# An antibody Fv against a HicA family toxin

This site on a bacterial HicA family toxin, from a type II toxin-antitoxin system, posed a mixed chemical problem. It presented an N-terminal strand with backbone groups available for hydrogen bonding, alongside helices whose leucines lay among positively charged lysines. All structures and binding outcomes here were computed predictions, without experimental support.

Target sequence: MKLSLKIGPSKKMEKLVESVGWTYLRPGPGSHKIFEHPDFNYHISIPYSRKDMDKGMWNKLLKQAGLK

Starting Fv: VH: QVQLVQSGAEVKKPGSSVKVSCKASGGSLYLSVLSWVRQAPGQGLEWMGWIIRLLSTTNYAQKFQGRVIITADESSNTAYMELNSLKSEDTAVYYCAKGDVWIIDELEVDVHFDFDIWGQGTMVTVSS VL: DIVLTQTPLSLPVSLGDQASISCRSSQSLLDSDGNTQLHWYLQKPGQSPKLLIYKVSNRASGVPDRFSGSGSGTDFTLKISRVEAEDLGVYFCSQSLSPSSLTFGAGTKLELK

Predicted starting complex, target first:
């Protein structure tokens, strides 16, 4: 059944990637947090303290995290 | 492999409240629909409500609207069902059950209300 | 609320029999995405319910192929080709057409003669 998903703040994306096994690794450049996952050969970088993430960034992070 | 482990049996007096917990292991409740279903002795299954933390959304069966509160704490990976103003008719086994939430795109999820993982059940007895 | 009517309420069998359980809905369970939101659960004595079949005919993981589901619209059937002792218990159909109103049938008890 299809339900609506709202684009949210940075904290919502952090919880989302954590829910699929990404863990905080270290701070990144430009007010970002770096996350790692044992099944991925790359890290992901999530901007922190954003109240509203832009749609492009939200989609990019979903794809990078293996969520879409 | 995801497992749901519920809190222990409870004996309550009429007019009181009960709060049952449901702790998940082996998977996150954040990408789940977590539902509560009860079964009175010798009776069938009755849906009470569900929560999806990703969507910040709860839904309650009309029968329980105003008496039931369903919450979840993703930091402890635990969901809760609180039922208020208990009556003898509320004597039942209370189950938590989960289905999957799949992200389709930035605007939609696909929620599966075919519950593939169930807790062991919590007996709640309401008697004077 | 959508009412699900199961027949029979009790189904005495011998091991090795075929079994057939009916679930009839008060309205169509076809959603706007073309999925029919009818599911089957088995509850063995003293256990939690277990998903058997989802969306009419799809077997859940680990469910033997002697279980099959069929139907459309308002009429649905669960069939067991050869009943084994582990299949005894109560079978419930369930519908999830609306996210605000999930319902179950009253159950069909599959038991030995």
């Amino acid at each position: 059944m299809k339900l609506s998903l709202k684009i949210g703040p940075s904290k919502k994306m952090e919880k989302l990637v954590e829910s699929v096994g990404w863990t905080y690794l270290r701070p990144g450049p430009g007010s970002h947090k770096i996350f790692e996952h044992p099944d991925f050969n790359y890290h992901i970088s999530i901007p922190y303290s954003r109240k509203d993430m832009d749609k492009g960034m939200w989609n990019k992070l979903l794809k990078q995290a293996g969520l879409k | 492999q995801v497992q749901l482990v519920q809190s222990g049996a409870e004996v309550k007096k009429p007019g009181s409240s009960v709060k049952v917990s449901c702790k998940a292991s082996g998977g996150s409740l954040y990408l789940s629909v977590l539902s509560w279903v009860r079964q009175a002795p010798g009776q069938g299954l009755e849906w009470m409500g569900w929560i999806i933390r990703l969507l910040s959304t709860t839904n309650y069966a009309q029968k329980f609207q105003g008496r039931v509160i369903i919450t979840a704490d993703e930091s402890s990976n635990t969901a809760y069902m609180e039922l208020n103003s208990l009556k003898s008719e509320d004597t039942a086994v209370y189950y938590c059950a989960k289905g999957d939430v799949w992200i389709i795109d930035e605007l939609e999820v696909d929620v599966h209300f075919d519950f593939d993982i169930w807790g062991q059940g919590t007996m709640v007895t309401v008697s004077s | 609320d959508i009412v699900l009517t199961q027949t029979p309420l009790s189904l005495p069998v011998s091991l090795g029999d075929q079994a057939s359980i009916s679930c009839r809905s008060s309205q169509s369970l076809l959603d706007s995405d073309g999925n029919t939101q009818l599911h089957w659960y088995l509850q063995k004595p003293g256990q939690s319910p277990k998903l058997l079949i989802y969306k009419v005919s799809n077997r859940a993981s680990g469910v033997p192929d002697r279980f099959s589901g069929s139907g459309s619209g308002t009429d649905f059937t669960l069939k067991i080709s050869r009943v084994e002792a582990e299949d005894l218990g109560v079978y419930f159909c369930s519908q999830s057409l609306s996210p605000s109103s999930l319902t179950f049938g009253a159950g069909t008890k599959l038991e030995l003669k």

Numbering is sequential along each chain rather than by an antibody scheme. Binder residues are marked VH or VL, and unmarked residues belong to the target. Each trial was compared with the reference, meaning the best design up to that point.

In the starting model, CDR-H3 paired with the target strand through backbone hydrogen bonds from VH L107, VH V109 and VH V111 to L5, L3 and M1, respectively. CDR-H1 and CDR-H2 lay against the helix bearing K12, K15, L16 and S19, while VL met the target's N terminus.

## The N-terminal strand and the neighboring helix

Trial 1. With VL S98→D in place, predicted binding was about the same as for the reference. The CDR-L3 serine only grazed M1, and the aspartate found no stable partner, so the added charge apparently had little to act on. The edit was not kept.

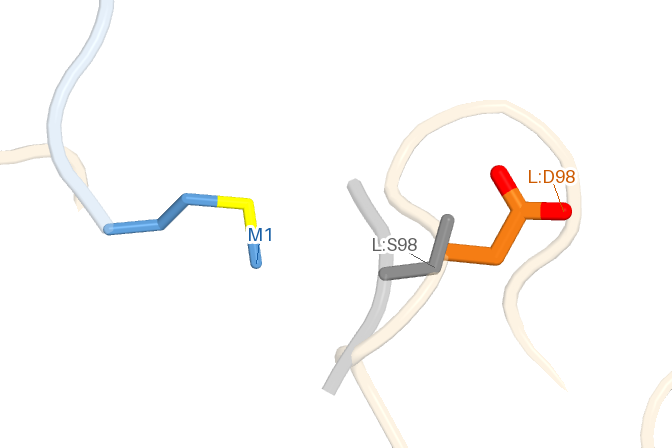
VL S98→D near M1, with the old side chain in gray, the new one in orange and target residues in blue. Throughout, dashed lines are the polar contacts of just the one model drawn; a bond that most other predictions lack is treated as absent in the text.

Trial 2. The takeaway for VH L55→H was that predicted binding held steady. The CDR-H2 leucine had rested against L3 and L5. Histidine kept the L3 contact and exchanged the other for a hydrogen bond to the S4 backbone, while VH I103 lost contact with L16. The polar gain may have offset the lost packing, and the reference was unchanged.

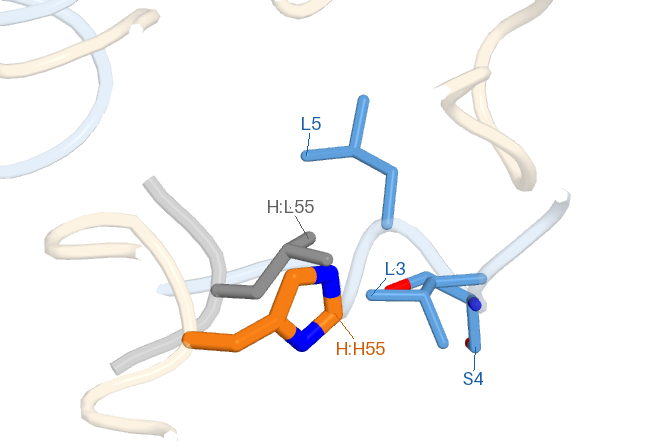
VH L55→H beside L3, S4 and L5.

Trial 3. For the binder carrying VH Y30→G, association was predicted to be disfavored relative to the reference. The CDR-H1 tyrosine had lain across K15, L16 and S19, whereas the variant could not be placed reliably on the target. Glycine removes that contact surface and loosens the backbone, either of which could have contributed. Tyrosine was retained.

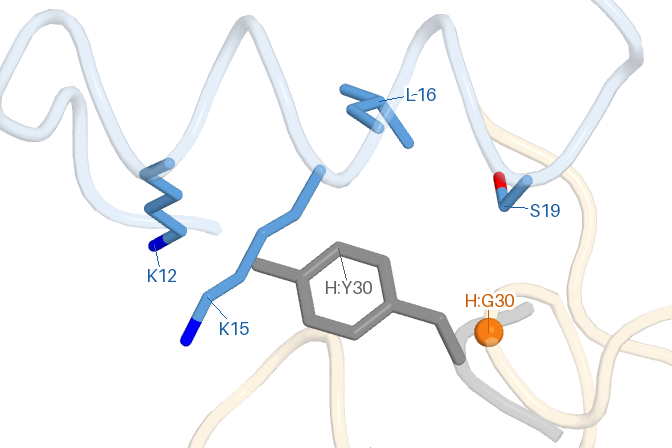
VH Y30→G, overlaid on the reference pose, with K12, K15, L16 and S19.

Trial 4. With VH Y30→V / VL S96→D in place, modelled binding was weaker than for the reference. The pair replaced the ring on the helix with a short branched side chain and put a charge where serine had brushed M1. No dependable binding geometry emerged, and this trial could not apportion the loss. Both edits were dropped.

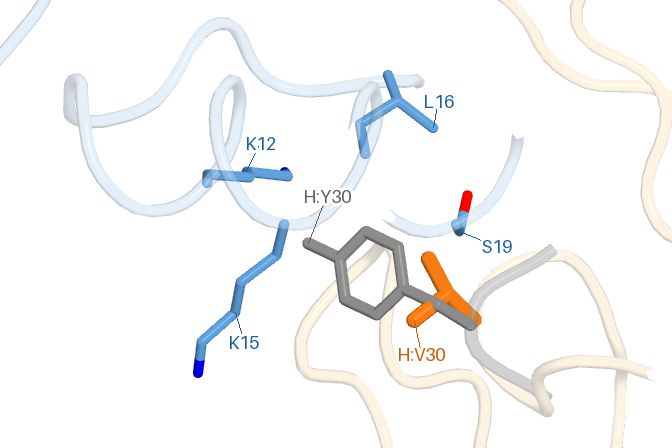
VH Y30→V with K12, K15, L16 and S19.

Trial 5. For VH F113→W / VL S98→D, the upshot was little change in computed binding. The CDR-H3 phenylalanine had packed against M1, but the larger tryptophan only skimmed M1 and L3. The aspartate again lacked a lasting contact, and VH L31 lost its contact with L16. Extra bulk seemed to add nothing, and the starting design remained the reference.

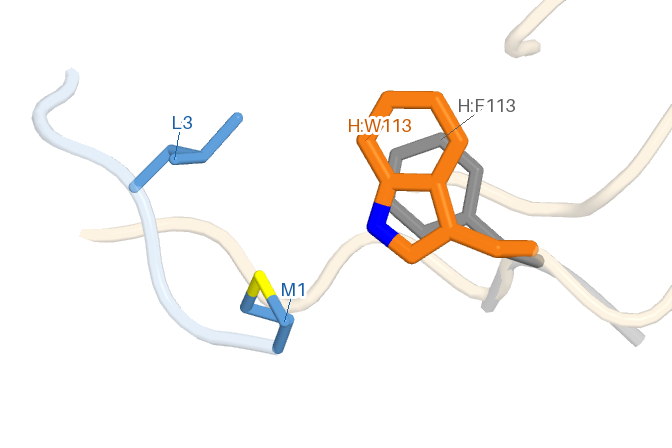
VH F113→W near M1 and L3.

## The helical surfaces and the rim at M1

Trial 6. For the binder carrying VH E106→I, predicted association was favored over the reference. The CDR-H3 glutamate had contacted K55 and N59, forming a salt bridge with the lysine. Isoleucine gave up that bridge but touched both residues and reached W58. Nearby, VH D105 gained a salt bridge to K68, and VH E108 settled against K2.

Exposed salt bridges often yield little once desolvation is paid for, and lysine offers a hydrocarbon stem as well as a charge. Nonpolar packing, together with the neighbors' new contacts, plausibly explained the gain. This design became the reference.

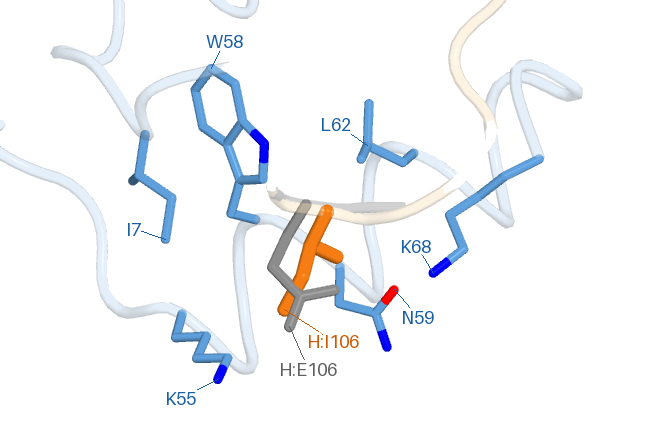
VH E106→I among I7, K55, W58, N59, L62 and K68.

Trial 7. With VH L31→I in place, binding was predicted to be stronger than for the reference. Both isomers contacted L16 and S19 from CDR-H1, and VH I106 lost its contact with W58, so the contacts did not explain the improvement. The β-branched shape may have fitted the helix better. The edit was carried forward alongside VH E106→I.

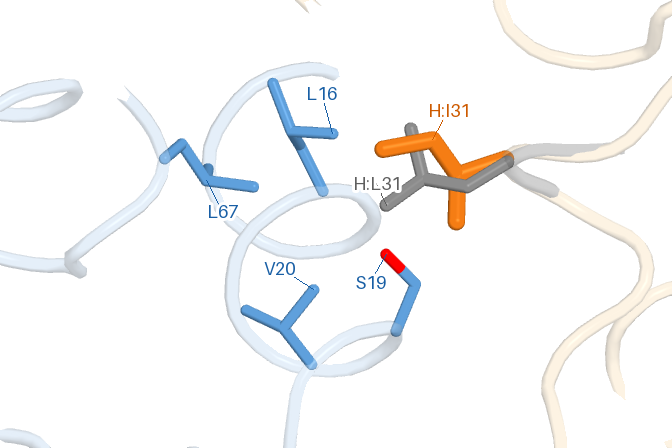
VH L31→I with L16, S19, V20 and L67.

Trial 8. The result for VL P99→D was essentially unchanged predicted binding. Proline and aspartate both lay against M1, suggesting that this CDR-L3 position tolerated quite different chemistry. The reference kept its proline.

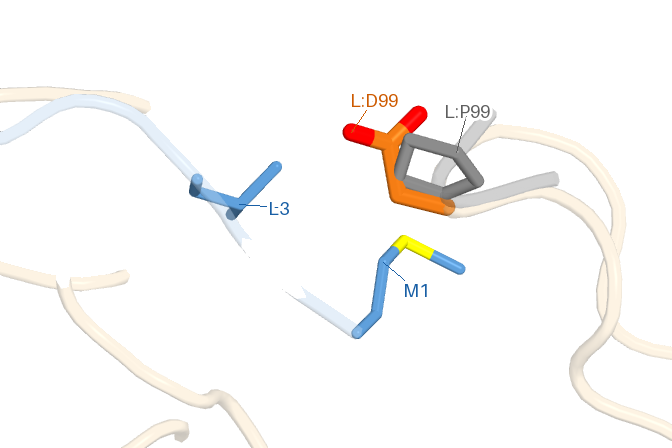
VL P99→D beside M1 and L3.

## The patch around L16

Trial 9. For the binder carrying VH Y30→V, modelled association was strongly disfavored relative to the reference. The tyrosine had covered K15, L16 and S19, and without it the binder's placement was again uncertain. Valine was now the only edit, so it was sufficient for a large loss, probably because it was too short to span the helix face. It was discarded.

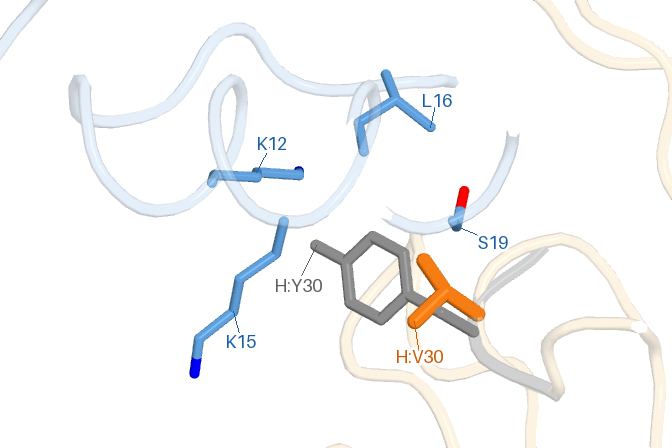
VH Y30→V shown with K12, K15, L16 and S19.

Trial 10. With VH S28→E / VH I103→T in place, predicted binding was far weaker than for the reference. Glutamate preserved the serine's contact with S19. In CDR-H3, isoleucine had nestled among L5, L16, L62 and L67, whereas threonine retained only L67 and hydrogen-bonded to its backbone. VH I106 also lost contact with I7. A smaller, polar residue in the leucine cluster was the likelier cause, although the edits were not tested separately. Neither was kept.

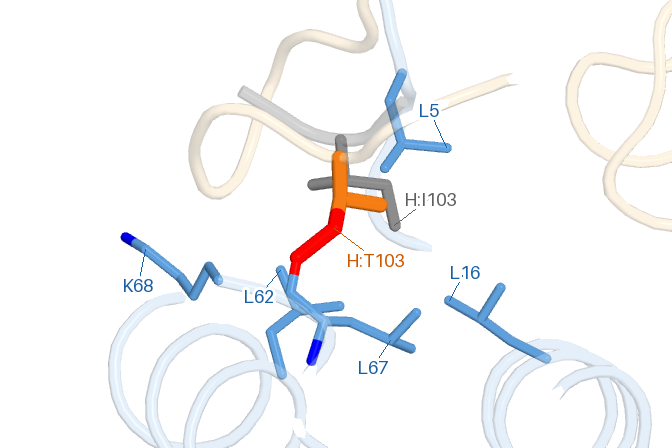
VH I103→T among L5, L16, L62, L67 and K68.

Trial 11. The takeaway for VH I31→N was that computed binding deteriorated. Isoleucine had packed against L16 and S19, while asparagine made only glancing contact with S19 and V20. Its amide was presumably a poor partner for L16, and renewed contact between VH I106 and W58 did not make up the difference. Isoleucine stayed.

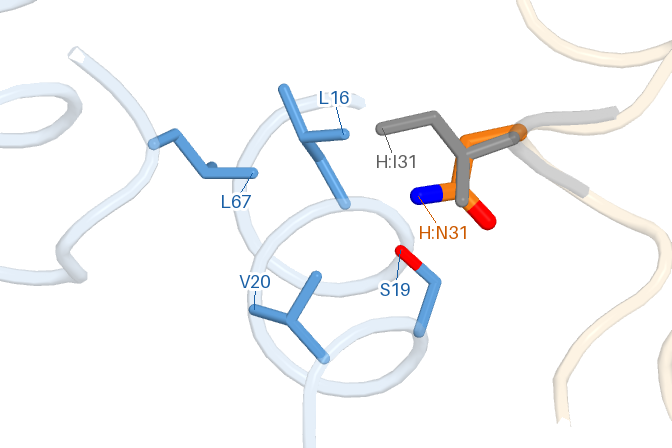
VH I31→N with L16, S19, V20 and L67.

Trial 12. For the binder carrying VH L54→V, association was expected to be less favorable than for the reference. The CDR-H2 leucine had bridged L5 on the strand and L16 on the helix. Valine touched L16 and had a backbone hydrogen bond with K12 but no longer reached L5, and VH I103 lost its L16 contact. Side-chain length thus appeared to matter even between nonpolar residues, and the edit was set aside.

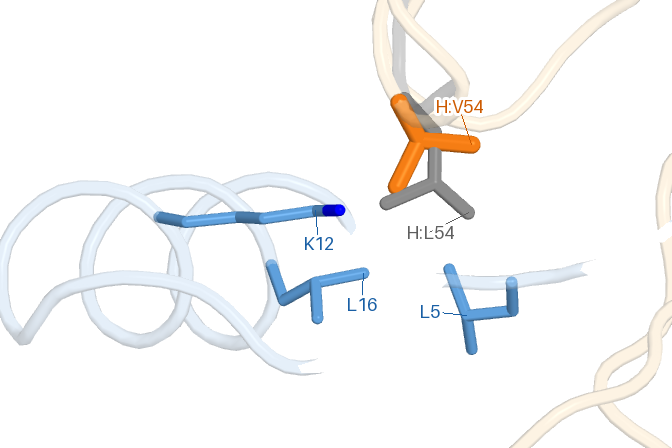
VH L54→V with L5, K12 and L16.

Trial 13. With VH Y30→L / VH F113→M in place, modelled binding was much weaker than for the reference. Leucine still met K15, L16 and S19, and methionine still met M1, so the contact partners did not account for the loss. Each edit removed a flat, rigid aromatic ring, which may have packed more closely, but their shares could not be separated. The reference stood.

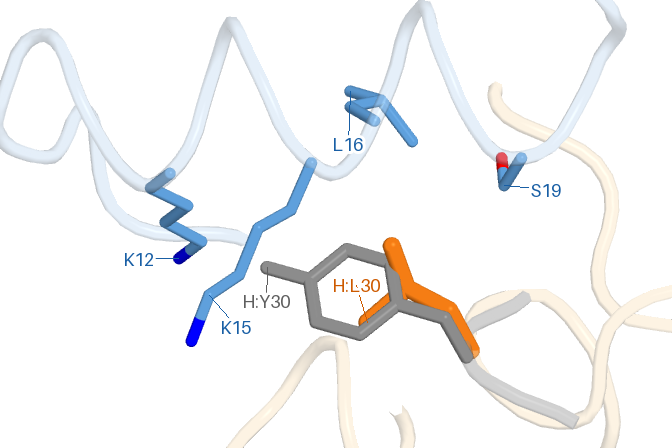
VH Y30→L with K12, K15, L16 and S19.

Trial 14. For VH Y30→R, the finding was that predicted binding deteriorated sharply. In place of the tyrosine's packing on K15, L16 and S19, there was no trustworthy bound arrangement to inspect. Arginine is long but lacks an aromatic ring, and its charge might also have been repelled by K15. The edit was not adopted.

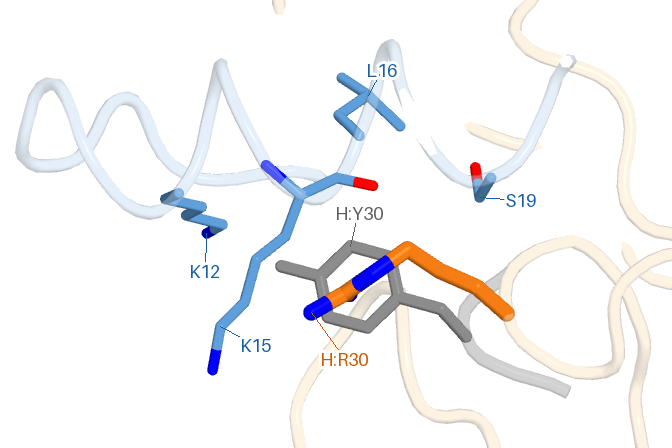
VH Y30→R with K12, K15, L16 and S19.

## The two ends of the strand

Trial 15. For the binder carrying VH L107→F / VL S96→L, computed association was favored over the reference. Phenylalanine preserved the leucine's backbone hydrogen bond with L5 and its packing on I7, and extended to K55. At the strand's other end, VL L96 packed against M1, which serine had only brushed. VL D33 lost its packing and salt bridge with K2. Added nonpolar contact may have outweighed that loss, though neither edit could be credited alone. Both were kept.

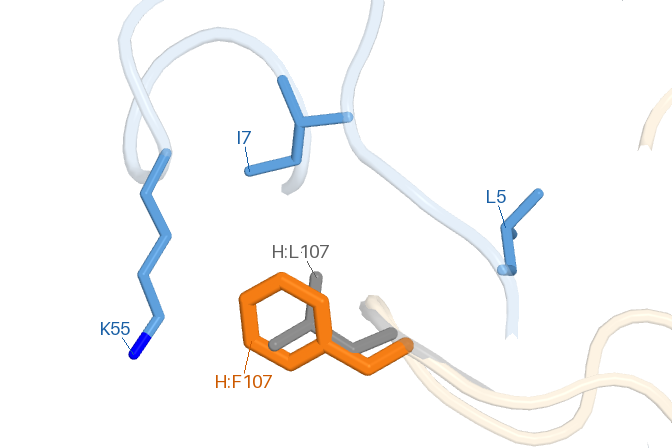
VH L107→F with L5, I7 and K55.

## The interface as a whole

The best design carried VH L31→I / VH E106→I / VH L107→F / VL S96→L. It was predicted to bind far better than the starting Fv, and its interface was modelled with confidence.

Final Fv: VH: QVQLVQSGAEVKKPGSSVKVSCKASGGSLYISVLSWVRQAPGQGLEWMGWIIRLLSTTNYAQKFQGRVIITADESSNTAYMELNSLKSEDTAVYYCAKGDVWIIDIFEVDVHFDFDIWGQGTMVTVSS VL: DIVLTQTPLSLPVSLGDQASISCRSSQSLLDSDGNTQLHWYLQKPGQSPKLLIYKVSNRASGVPDRFSGSGSGTDFTLKISRVEAEDLGVYFCSQLLSPSSLTFGAGTKLELK

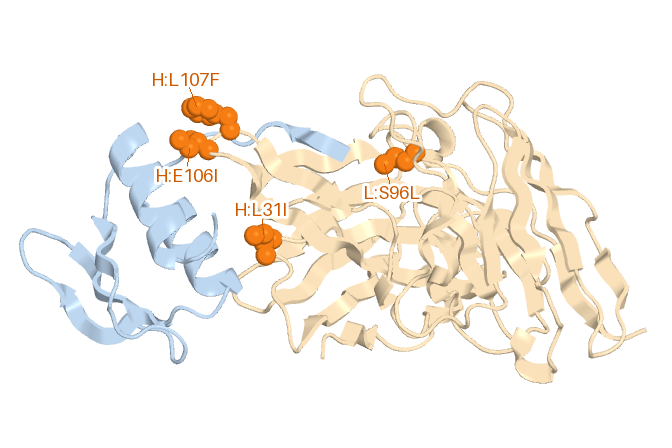
The final complex, with the target in pale blue, the binder in pale orange and side chains that differ from the start as orange spheres.

The predictions favored a binder that paired its CDR-H3 backbone with the target strand at VH positions 107, 109 and 111 and surrounded that pairing with well-fitted nonpolar side chains. Around L16, they favored tyrosine at VH 30, isoleucine at VH 31 and the reach of leucine at VH 54, and probably isoleucine at VH 103 within the leucine cluster. Beside K55, isoleucine at VH 106 was preferred to a salt-bridging glutamate, and phenylalanine at VH 107 with leucine at VL 96 helped as a pair. Salt bridges remained from VH E74 to K15 and from VH D105 to K68, but new aspartates in CDR-L3 brought no predicted benefit. The edits to avoid, by these predictions, were those that removed the VH Y30 ring or put shorter or more polar side chains against the target's leucines around L16.